Side-chain swaps in a nanobody designed against the sulfurtransferase TusA

The target was TusA from Succinivibrionaceae, a small protein of a family that relays sulfur between enzymes. The site comprised its first strand, the following loop and one face of a helix.

Target sequence: MSTYQLDARTLRCPEPLMLLKAKMRTIAPGDTVELLSDDPVSARDVPAYCQFIGHILIATPSSEHPHRYVVQKKSS

Starting nanobody (VHH) sequence: QVQLVESGGGSAQPGGSLRLSCAVSGSISRDLILGWFRQAPGKQRELVARIFRPIGLINYADSVKGRFTISRDNGWNTVYLQSNSLKPEDSAVYYCNVRPLSSPRGWSGNYWGQGTQVTVSS

This is the structural model for those sequences.
Amino acid sequence: MSTYQLDARTLRCPEPLMLLKAKMRTIAPGDTVELLSDDPVSARDVPAYCQFIGHILIATPSSEHPHRYVVQKKSS
Amino acid sequence: QVQLVESGGGSAQPGGSLRLSCAVSGSISRDLILGWFRQAPGKQRELVARIFRPIGLINYADSVKGRFTISRDNGWNTVYLQSNSLKPEDSAVYYCNVRPLSSPRGWSGNYWGQGTQVTVSS
């Protein structure tokens, strides 16, 4: 299981989600991506993408990690 | 580390064209943004055009849309800016830029070239 980081801060819709999708296509099941995005739209886009595809949304922004989303690629 | 070398700057008449090139060398992340910025005297550095590796998304500043085209070779070793229909307000130092998007720990931020002057006479 590998963890990847994408720093998309200062980028805006559709750029953060496009980068996340492209990375998710190249990684193995169970791998995770840490997306950093300060675009308010990502708060809608990232959960919706995970729900649609079936990826696991492990984390969303918090006071300790204010721009961080962590997404795990679904099994099989 | 990444090194960036611009070329192709110079003087042009209004309505003319210049093709800028940026040679990109060194260790480069798979996910990155390559682009061109410019800075005229007394002004802030501004984005001109950028291309996202590997997805191919391209952004242009409104002031250059339809006149400038960013491109790259197949290996992402060279990034070009084809600058057509040049205007005096396009006069600036043009900088090549690389912004890595994914990194191991300790990774530095943006990389910049030395700049190449573009001067459009009136």

Nothing was measured experimentally; all structures and binding effects were computational predictions. Residues were numbered sequentially along each chain, not by an antibody scheme. Every swap was made in the binder, on the best design so far, called the reference.

The first mutant combined p.Arg99Asn and p.Leu101Phe in CDR3. Arg99 had hydrogen-bonded to target Thr10 and the backbone of Asp7 and Arg9, while Leu101 paired backbones with target Asp7 and packed against Leu19. Predicted binding was far weaker than that of the reference. No reliable pose emerged. Asparagine may have been too short, or phenylalanine too bulky.

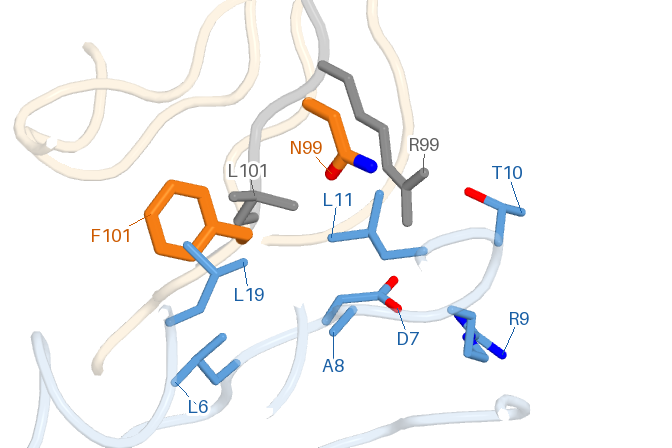
The p.Arg99Asn and p.Leu101Phe swaps near target Asp7, Arg9, Thr10 and Leu19, with old side chains gray, new ones orange and target residues blue. The close-ups each come from a single predicted structure, whose polar contacts are dashed; some don't hold up in repeat predictions, and the text doesn't count them.

The swap p.Phe52Tyr altered a CDR2 ring that lay against target Leu11, Glu15 and Leu19. The computed result was a loss relative to the reference. The complex could not be placed with confidence; perhaps the added hydroxyl fitted poorly between the target's leucines.

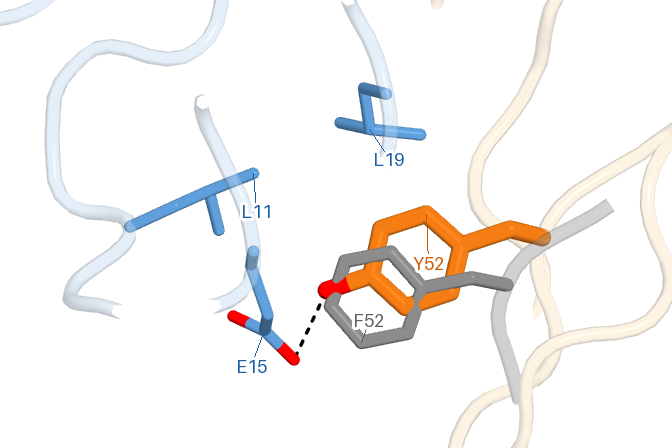
The p.Phe52Tyr swap beside target Leu11, Glu15 and Leu19.

Next, p.Leu101Ile and p.Ser102Ile replaced the leucine at target Asp7 and Leu19 and a serine that grazed Gln5 and Leu6. Judged against the reference, the pair greatly diminished modelled binding. The pose was uncertain, and neither swap could be blamed individually.

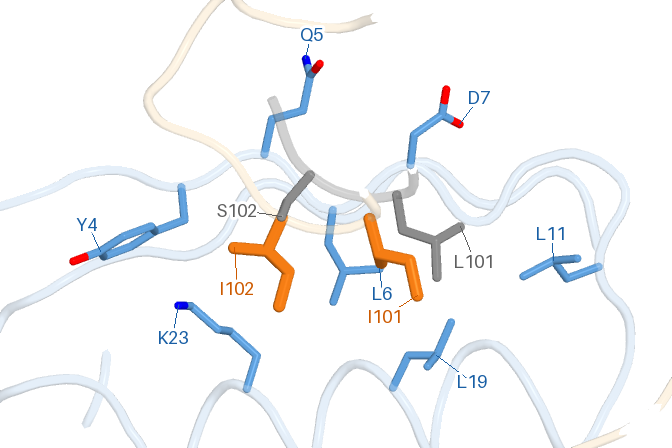
The p.Leu101Ile and p.Ser102Ile swaps near target Gln5, Leu6, Asp7 and Leu19.

The swap p.Leu101Thr changed that same leucine alone. This mutant was predicted to bind more weakly than the reference, and gave no dependable pose. Threonine can make the same backbone hydrogen bond, so the likelier problem was its shorter, more polar, β-branched side chain facing target Leu19.

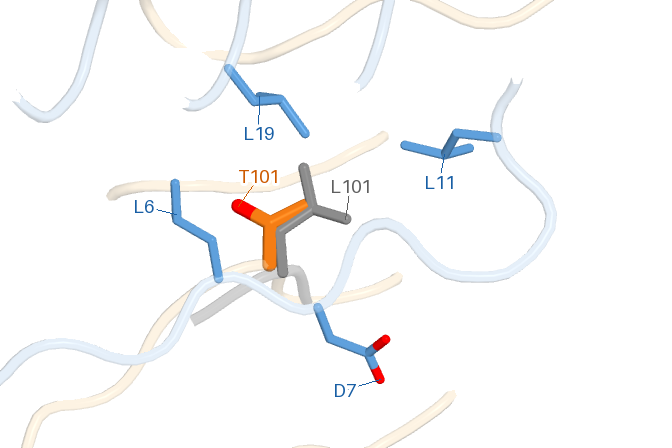
The p.Leu101Thr swap near target Leu6, Asp7, Leu11 and Leu19.

In CDR2, p.Phe52Arg and p.Leu57Phe replaced the ring on target Leu11, Glu15 and Leu19 and a leucine on Met18. The prediction was a large loss relative to the reference. No convincing arrangement was found. Burying a charge among leucines would be costly, although the new ring at 57 could also have interfered.

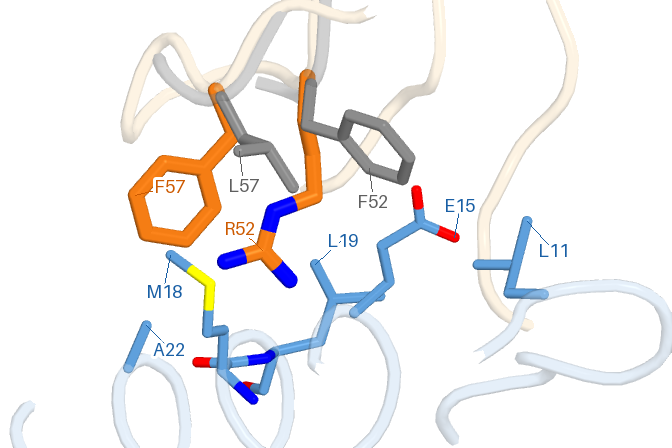
The p.Phe52Arg and p.Leu57Phe mutant, overlaid on the earlier pose, near target Leu11, Glu15, Met18 and Leu19.

The pair p.Arg99Lys and p.Leu101Ile revisited the residues that held target Asp7, Arg9, Thr10 and Leu19. Compared with the reference, it sharply reduced expected binding and left the pose unresolved. Lysine keeps the charge but lacks arginine's broad array of hydrogen-bond donors, and isoleucine branches nearer the backbone than leucine. Either difference might have mattered.

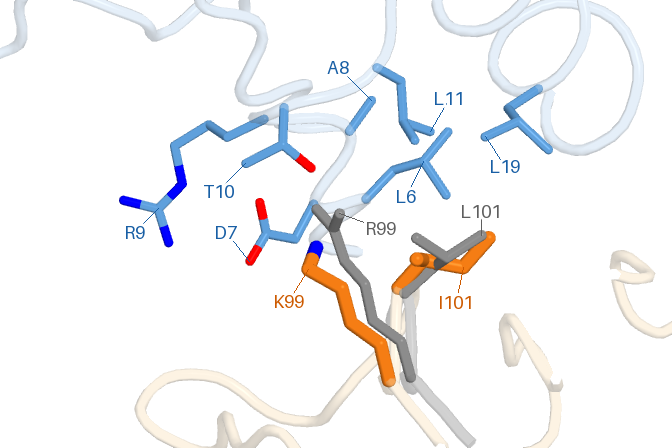
The p.Arg99Lys and p.Leu101Ile swaps near target Asp7, Arg9, Thr10 and Leu19.

In CDR1, p.Asp31Met replaced an aspartate that touched target Leu6 and formed a salt bridge with Lys23. Predicted binding was stronger than that of the reference, and this mutant took its place. Met31 packed against target Lys23; binder Pro54 gained target Leu19, while binder Leu57 left Met18. An exposed salt bridge often contributes little, and methionine probably made better use of the lysine's hydrocarbon stem.

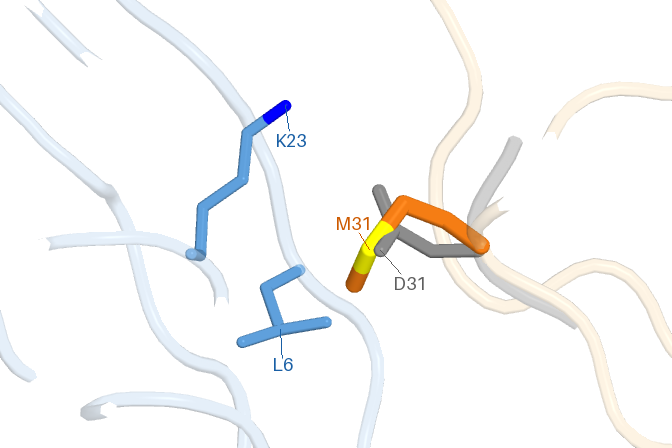
The p.Asp31Met swap beside target Leu6 and Lys23.

The swaps p.Asn59Lys in CDR2 and p.Arg105Gly in CDR3 replaced residues that only brushed target Glu15 and Gln5, respectively. The computed result was a gain over the reference, and both were carried forward with Met31. Lys59 formed a salt bridge with target Glu15, whereas Gly105 made no lasting contact. Binder Met31 added target Leu19 and Ala22, and binder Phe52 added Met18, although binder Pro54 and Ile55 lost Leu19. The charge pairing plausibly helped, but its effect was not separated from that of the glycine.

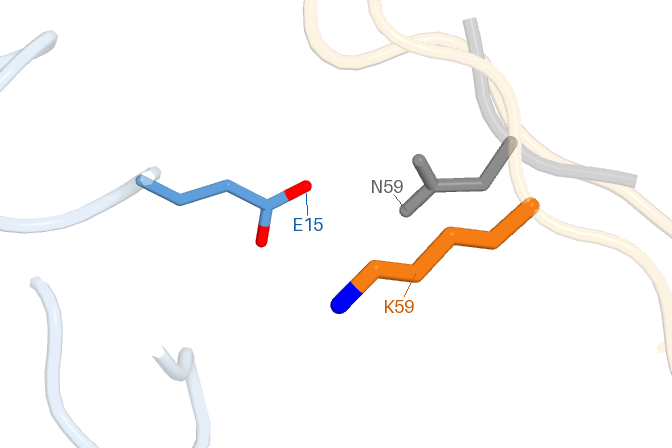
The p.Asn59Lys swap beside target Glu15.

Another mutant carried p.Phe52Ala, p.Leu101Val, p.Ser103Pro and p.Trp107Ser. Phe52 and Leu101 had both covered target Leu11 and Leu19, Ser103 had skimmed Gln5, and Trp107 had lain along Gln5, Leu6 and Asp7. Against the reference, modelled binding fell steeply. No pose could be trusted, probably because so much nonpolar surface had been removed at once.

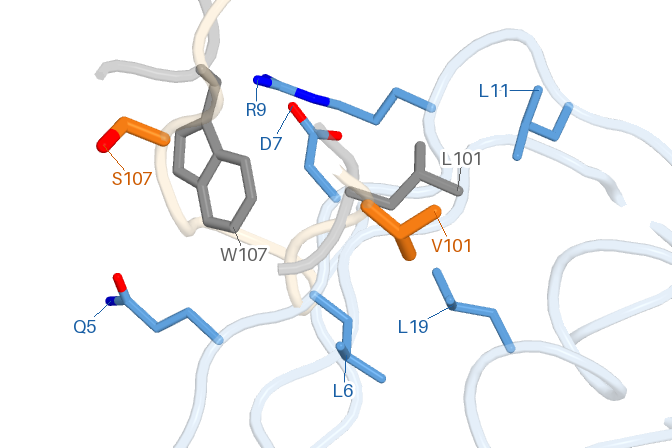
The p.Leu101Val and p.Trp107Ser swaps, overlaid on the earlier pose, near target Gln5, Leu6, Asp7 and Leu19.

The set p.Ile33Trp, p.Phe52Asn, p.Ile55Met and p.Trp107Thr changed residues resting, respectively, on target Leu11, the patch around Leu19, Met18 and the first strand. Binding was predicted to be far weaker than that of the reference, with no settled pose. Crowding at 33 and lost packing at 52 and 107 were all possible causes.

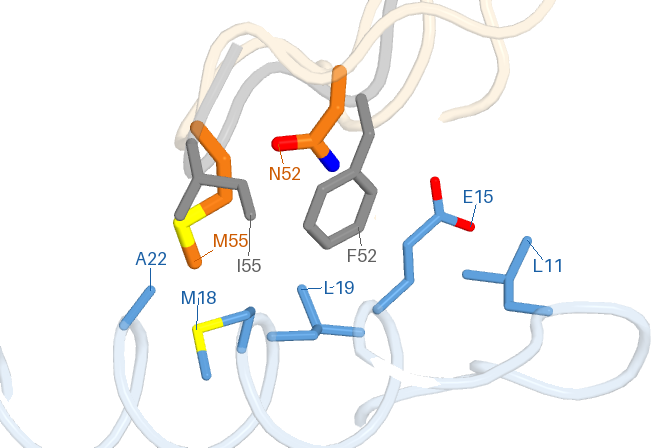
The p.Phe52Asn and p.Ile55Met swaps, overlaid on the earlier pose, near target Leu11, Glu15, Met18 and Leu19.

Then came p.Phe52Leu, p.Ile55Val, p.Leu101Asn and p.Pro104Leu. Phe52 and Ile55 had shared target Met18, Leu101 had held Asp7, Leu11 and Leu19, and Pro104 had no persistent partner. The predicted result was a large loss relative to the reference. Leu52 kept only target Leu11 and Glu15, Val55 and Asn101 made glancing contacts, and Leu104 made no stable one. Binder Met31 also left the helix. Binder Leu32 and Pro54 reached target Leu19, and binder Leu57 reached Met18, but these apparently did not make up for the lost packing and backbone pairing.

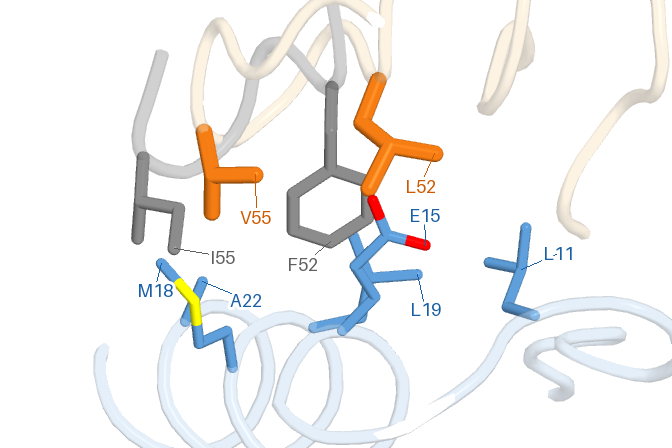
The p.Phe52Leu and p.Ile55Val swaps near target Leu11, Glu15, Met18 and Leu19.

A further mutant joined p.Arg50Phe, p.Phe52Tyr, p.Ile55Thr and p.Arg99Asn. Arg50 had formed a salt bridge with target Glu15, Phe52 and Ile55 had packed on the helix, and Arg99 had bonded to Arg9 and Thr10. Judged against the reference, the set greatly diminished computed binding. Its placement was indeterminate, perhaps because polar anchors were removed while hydroxyls entered a nonpolar patch.

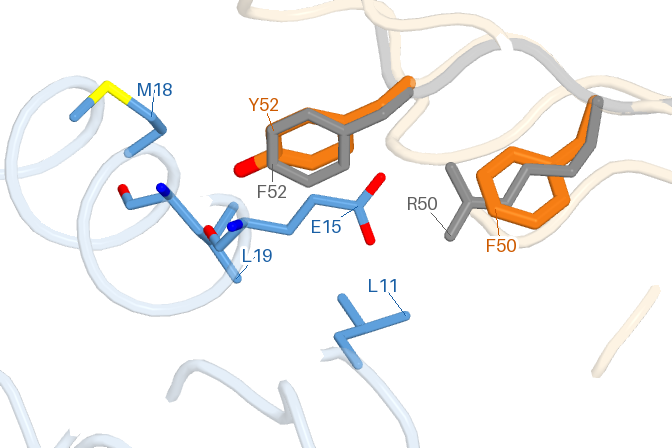
The p.Arg50Phe and p.Phe52Tyr swaps, overlaid on the earlier pose, near target Leu11, Glu15, Met18 and Leu19.

The single swap p.Leu57Arg replaced a leucine that now rested on target Pro14 and Glu15. Expected binding was weaker than that of the reference. Arg57 kept that packing and formed a salt bridge with Glu15, but binder Lys59 lost its own bridge and binder Phe52 lost target Met18. The arginine seemed merely to trade one bridge for another, at some cost in packing.

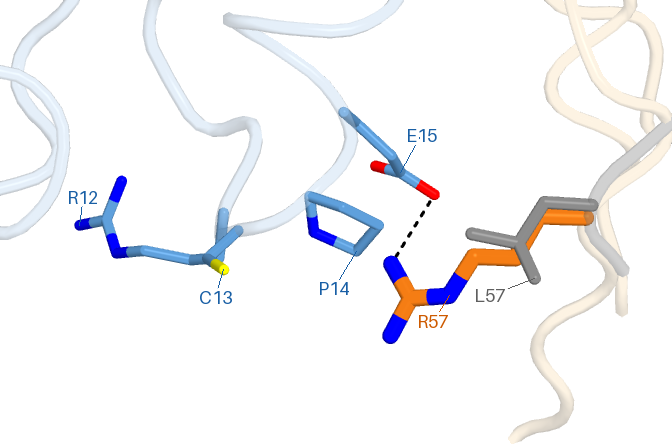
The p.Leu57Arg swap beside target Pro14 and Glu15.

The swap p.Lys59Gly removed the lysine paired with target Glu15. The modelled result was a large loss relative to the reference, without a credible pose. Asparagine had supported a pose with no such bridge, so glycine may also have loosened the binder's own strand.

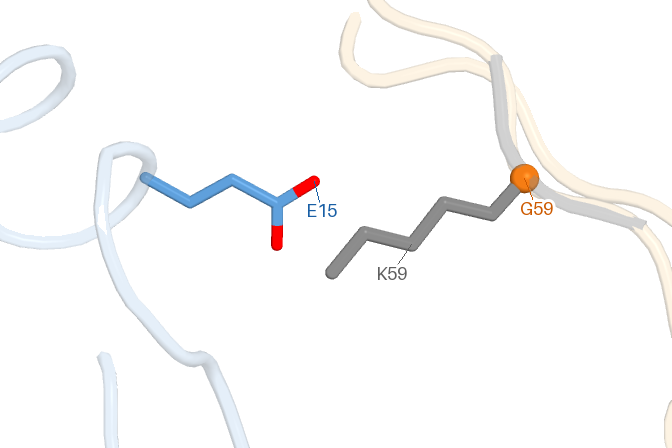
The p.Lys59Gly mutant, overlaid on the earlier pose, beside target Glu15.

Alone, p.Pro104Leu changed a CDR3 proline with no consistent target contact. Relative to the reference, it severely reduced predicted binding and left the pose in doubt. Contacts did not explain this; proline may have restrained the loop in this sequence context.

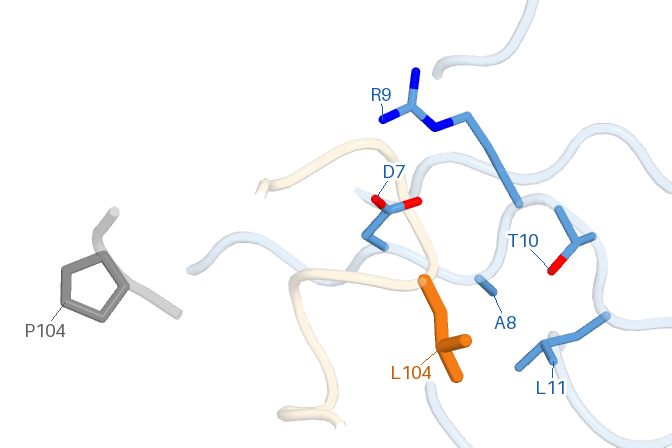
The p.Pro104Leu mutant, overlaid on the earlier pose, with target Asp7 through Leu11.

The next mutant combined p.Met31Asp, p.Arg53Ile, p.Ile55Val and p.Asn110Ser. Met31 had covered target Leu19, Ala22 and Lys23, and Ile55 had touched Met18; the other two had no regular partners. Computed binding was far weaker than that of the reference. The pose shifted: Asp31 regained target Leu6 and the Lys23 salt bridge, Val55 moved to Ala22, and Ile53 and Ser110 stayed unengaged. Binder Phe52 lost target Met18, and binder Leu57 moved there from Pro14 and Glu15. New CDR3 contacts with target Gln5 and Leu6 apparently fell short of compensating. The result agreed with the earlier preference for Met31 without isolating it.

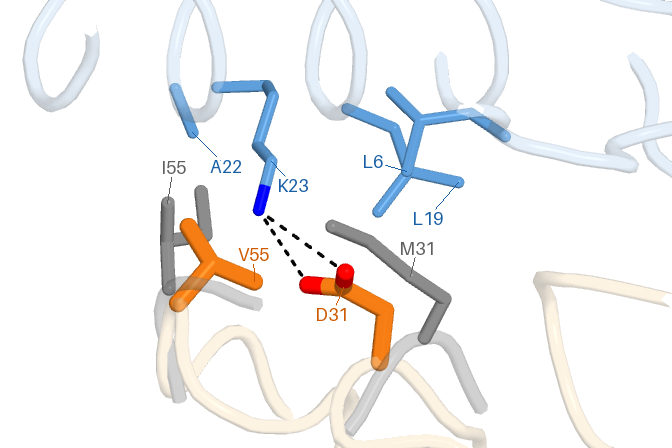
The p.Met31Asp and p.Ile55Val swaps near target Leu6, Leu19, Ala22 and Lys23, with the old binder overlaid on the new pose.

Another set comprised p.Phe52Ile, p.Leu57Arg, p.Ser102Ile and p.Pro104Leu. Phe52 had covered target Leu11, Glu15, Met18 and Leu19, Leu57 had touched Pro14 and Glu15, Ser102 had hydrogen-bonded to the Gln5 backbone, and Pro104 had been unengaged. The predicted result was a gain over the reference, and all four were kept. Ile52 retained all but target Met18, which Arg57 now covered while also packing on Pro14 and forming a salt bridge with Glu15. Ile102 packed on target Leu6 and Lys23, and Leu104 on Tyr4. Binder Ile55 gained target Glu15 and Leu19, and binder Arg99 bridged to Asp7. The Lys59 bridge disappeared, as did packing of binder Met31 on target Ala22 and binder Leu101 on Leu11. Since Arg57 and Leu104 had each fared worse alone, the swaps probably depended on one another.

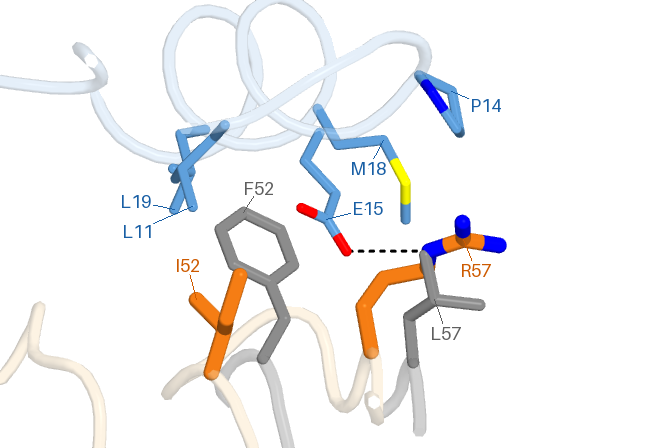
The p.Phe52Ile and p.Leu57Arg swaps near target Leu11, Pro14, Glu15, Met18 and Leu19.

This mutant was the best overall, with a confidently modelled interface and far stronger predicted binding than the start. It carried p.Asp31Met, p.Phe52Ile, p.Leu57Arg, p.Asn59Lys, p.Ser102Ile, p.Pro104Leu and p.Arg105Gly.

Final sequence: QVQLVESGGGSAQPGGSLRLSCAVSGSISRMLILGWFRQAPGKQRELVARIIRPIGRIKYADSVKGRFTISRDNGWNTVYLQSNSLKPEDSAVYYCNVRPLISLGGWSGNYWGQGTQVTVSS

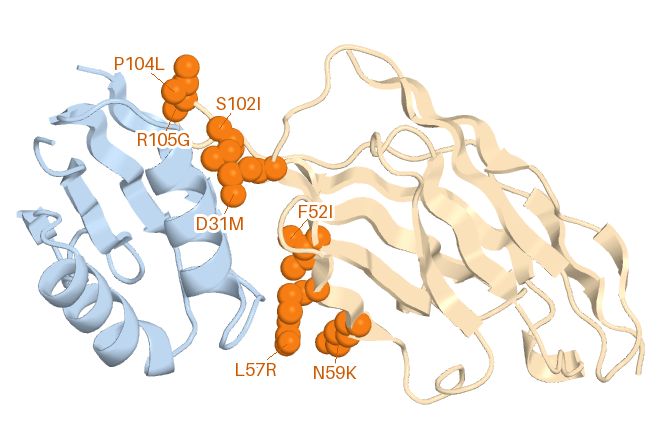
The whole final complex, with the target pale blue, the binder pale orange and side chains differing from the start as orange spheres.

The predictions favored nonpolar cover for target Leu11, Met18, Leu19 and the stem of Lys23, supplied by binder Met31, Ile33, Ile52, Ile55 and Leu101. Beside it, they favored positive charge at target Glu15, from binder Arg50 with either Lys59 or, in the right company, Arg57. Along the target's first strand and loop, the preferred design kept Arg99 for Asp7, Arg9 and Thr10, paired the backbones of binder 101 and 103 with target Asp7 and Gln5, and added aliphatic packing from 102 and 104.

They disfavored tyrosine at binder position 52, threonine at 101 and glycine at 59. Every mutant that replaced Arg99 or Leu101, or put a polar or very small residue at 52, also fared worse, although most carried other swaps. Arg57 and Leu104 were to be avoided as lone changes, and were favored only together with Ile52 and Ile102.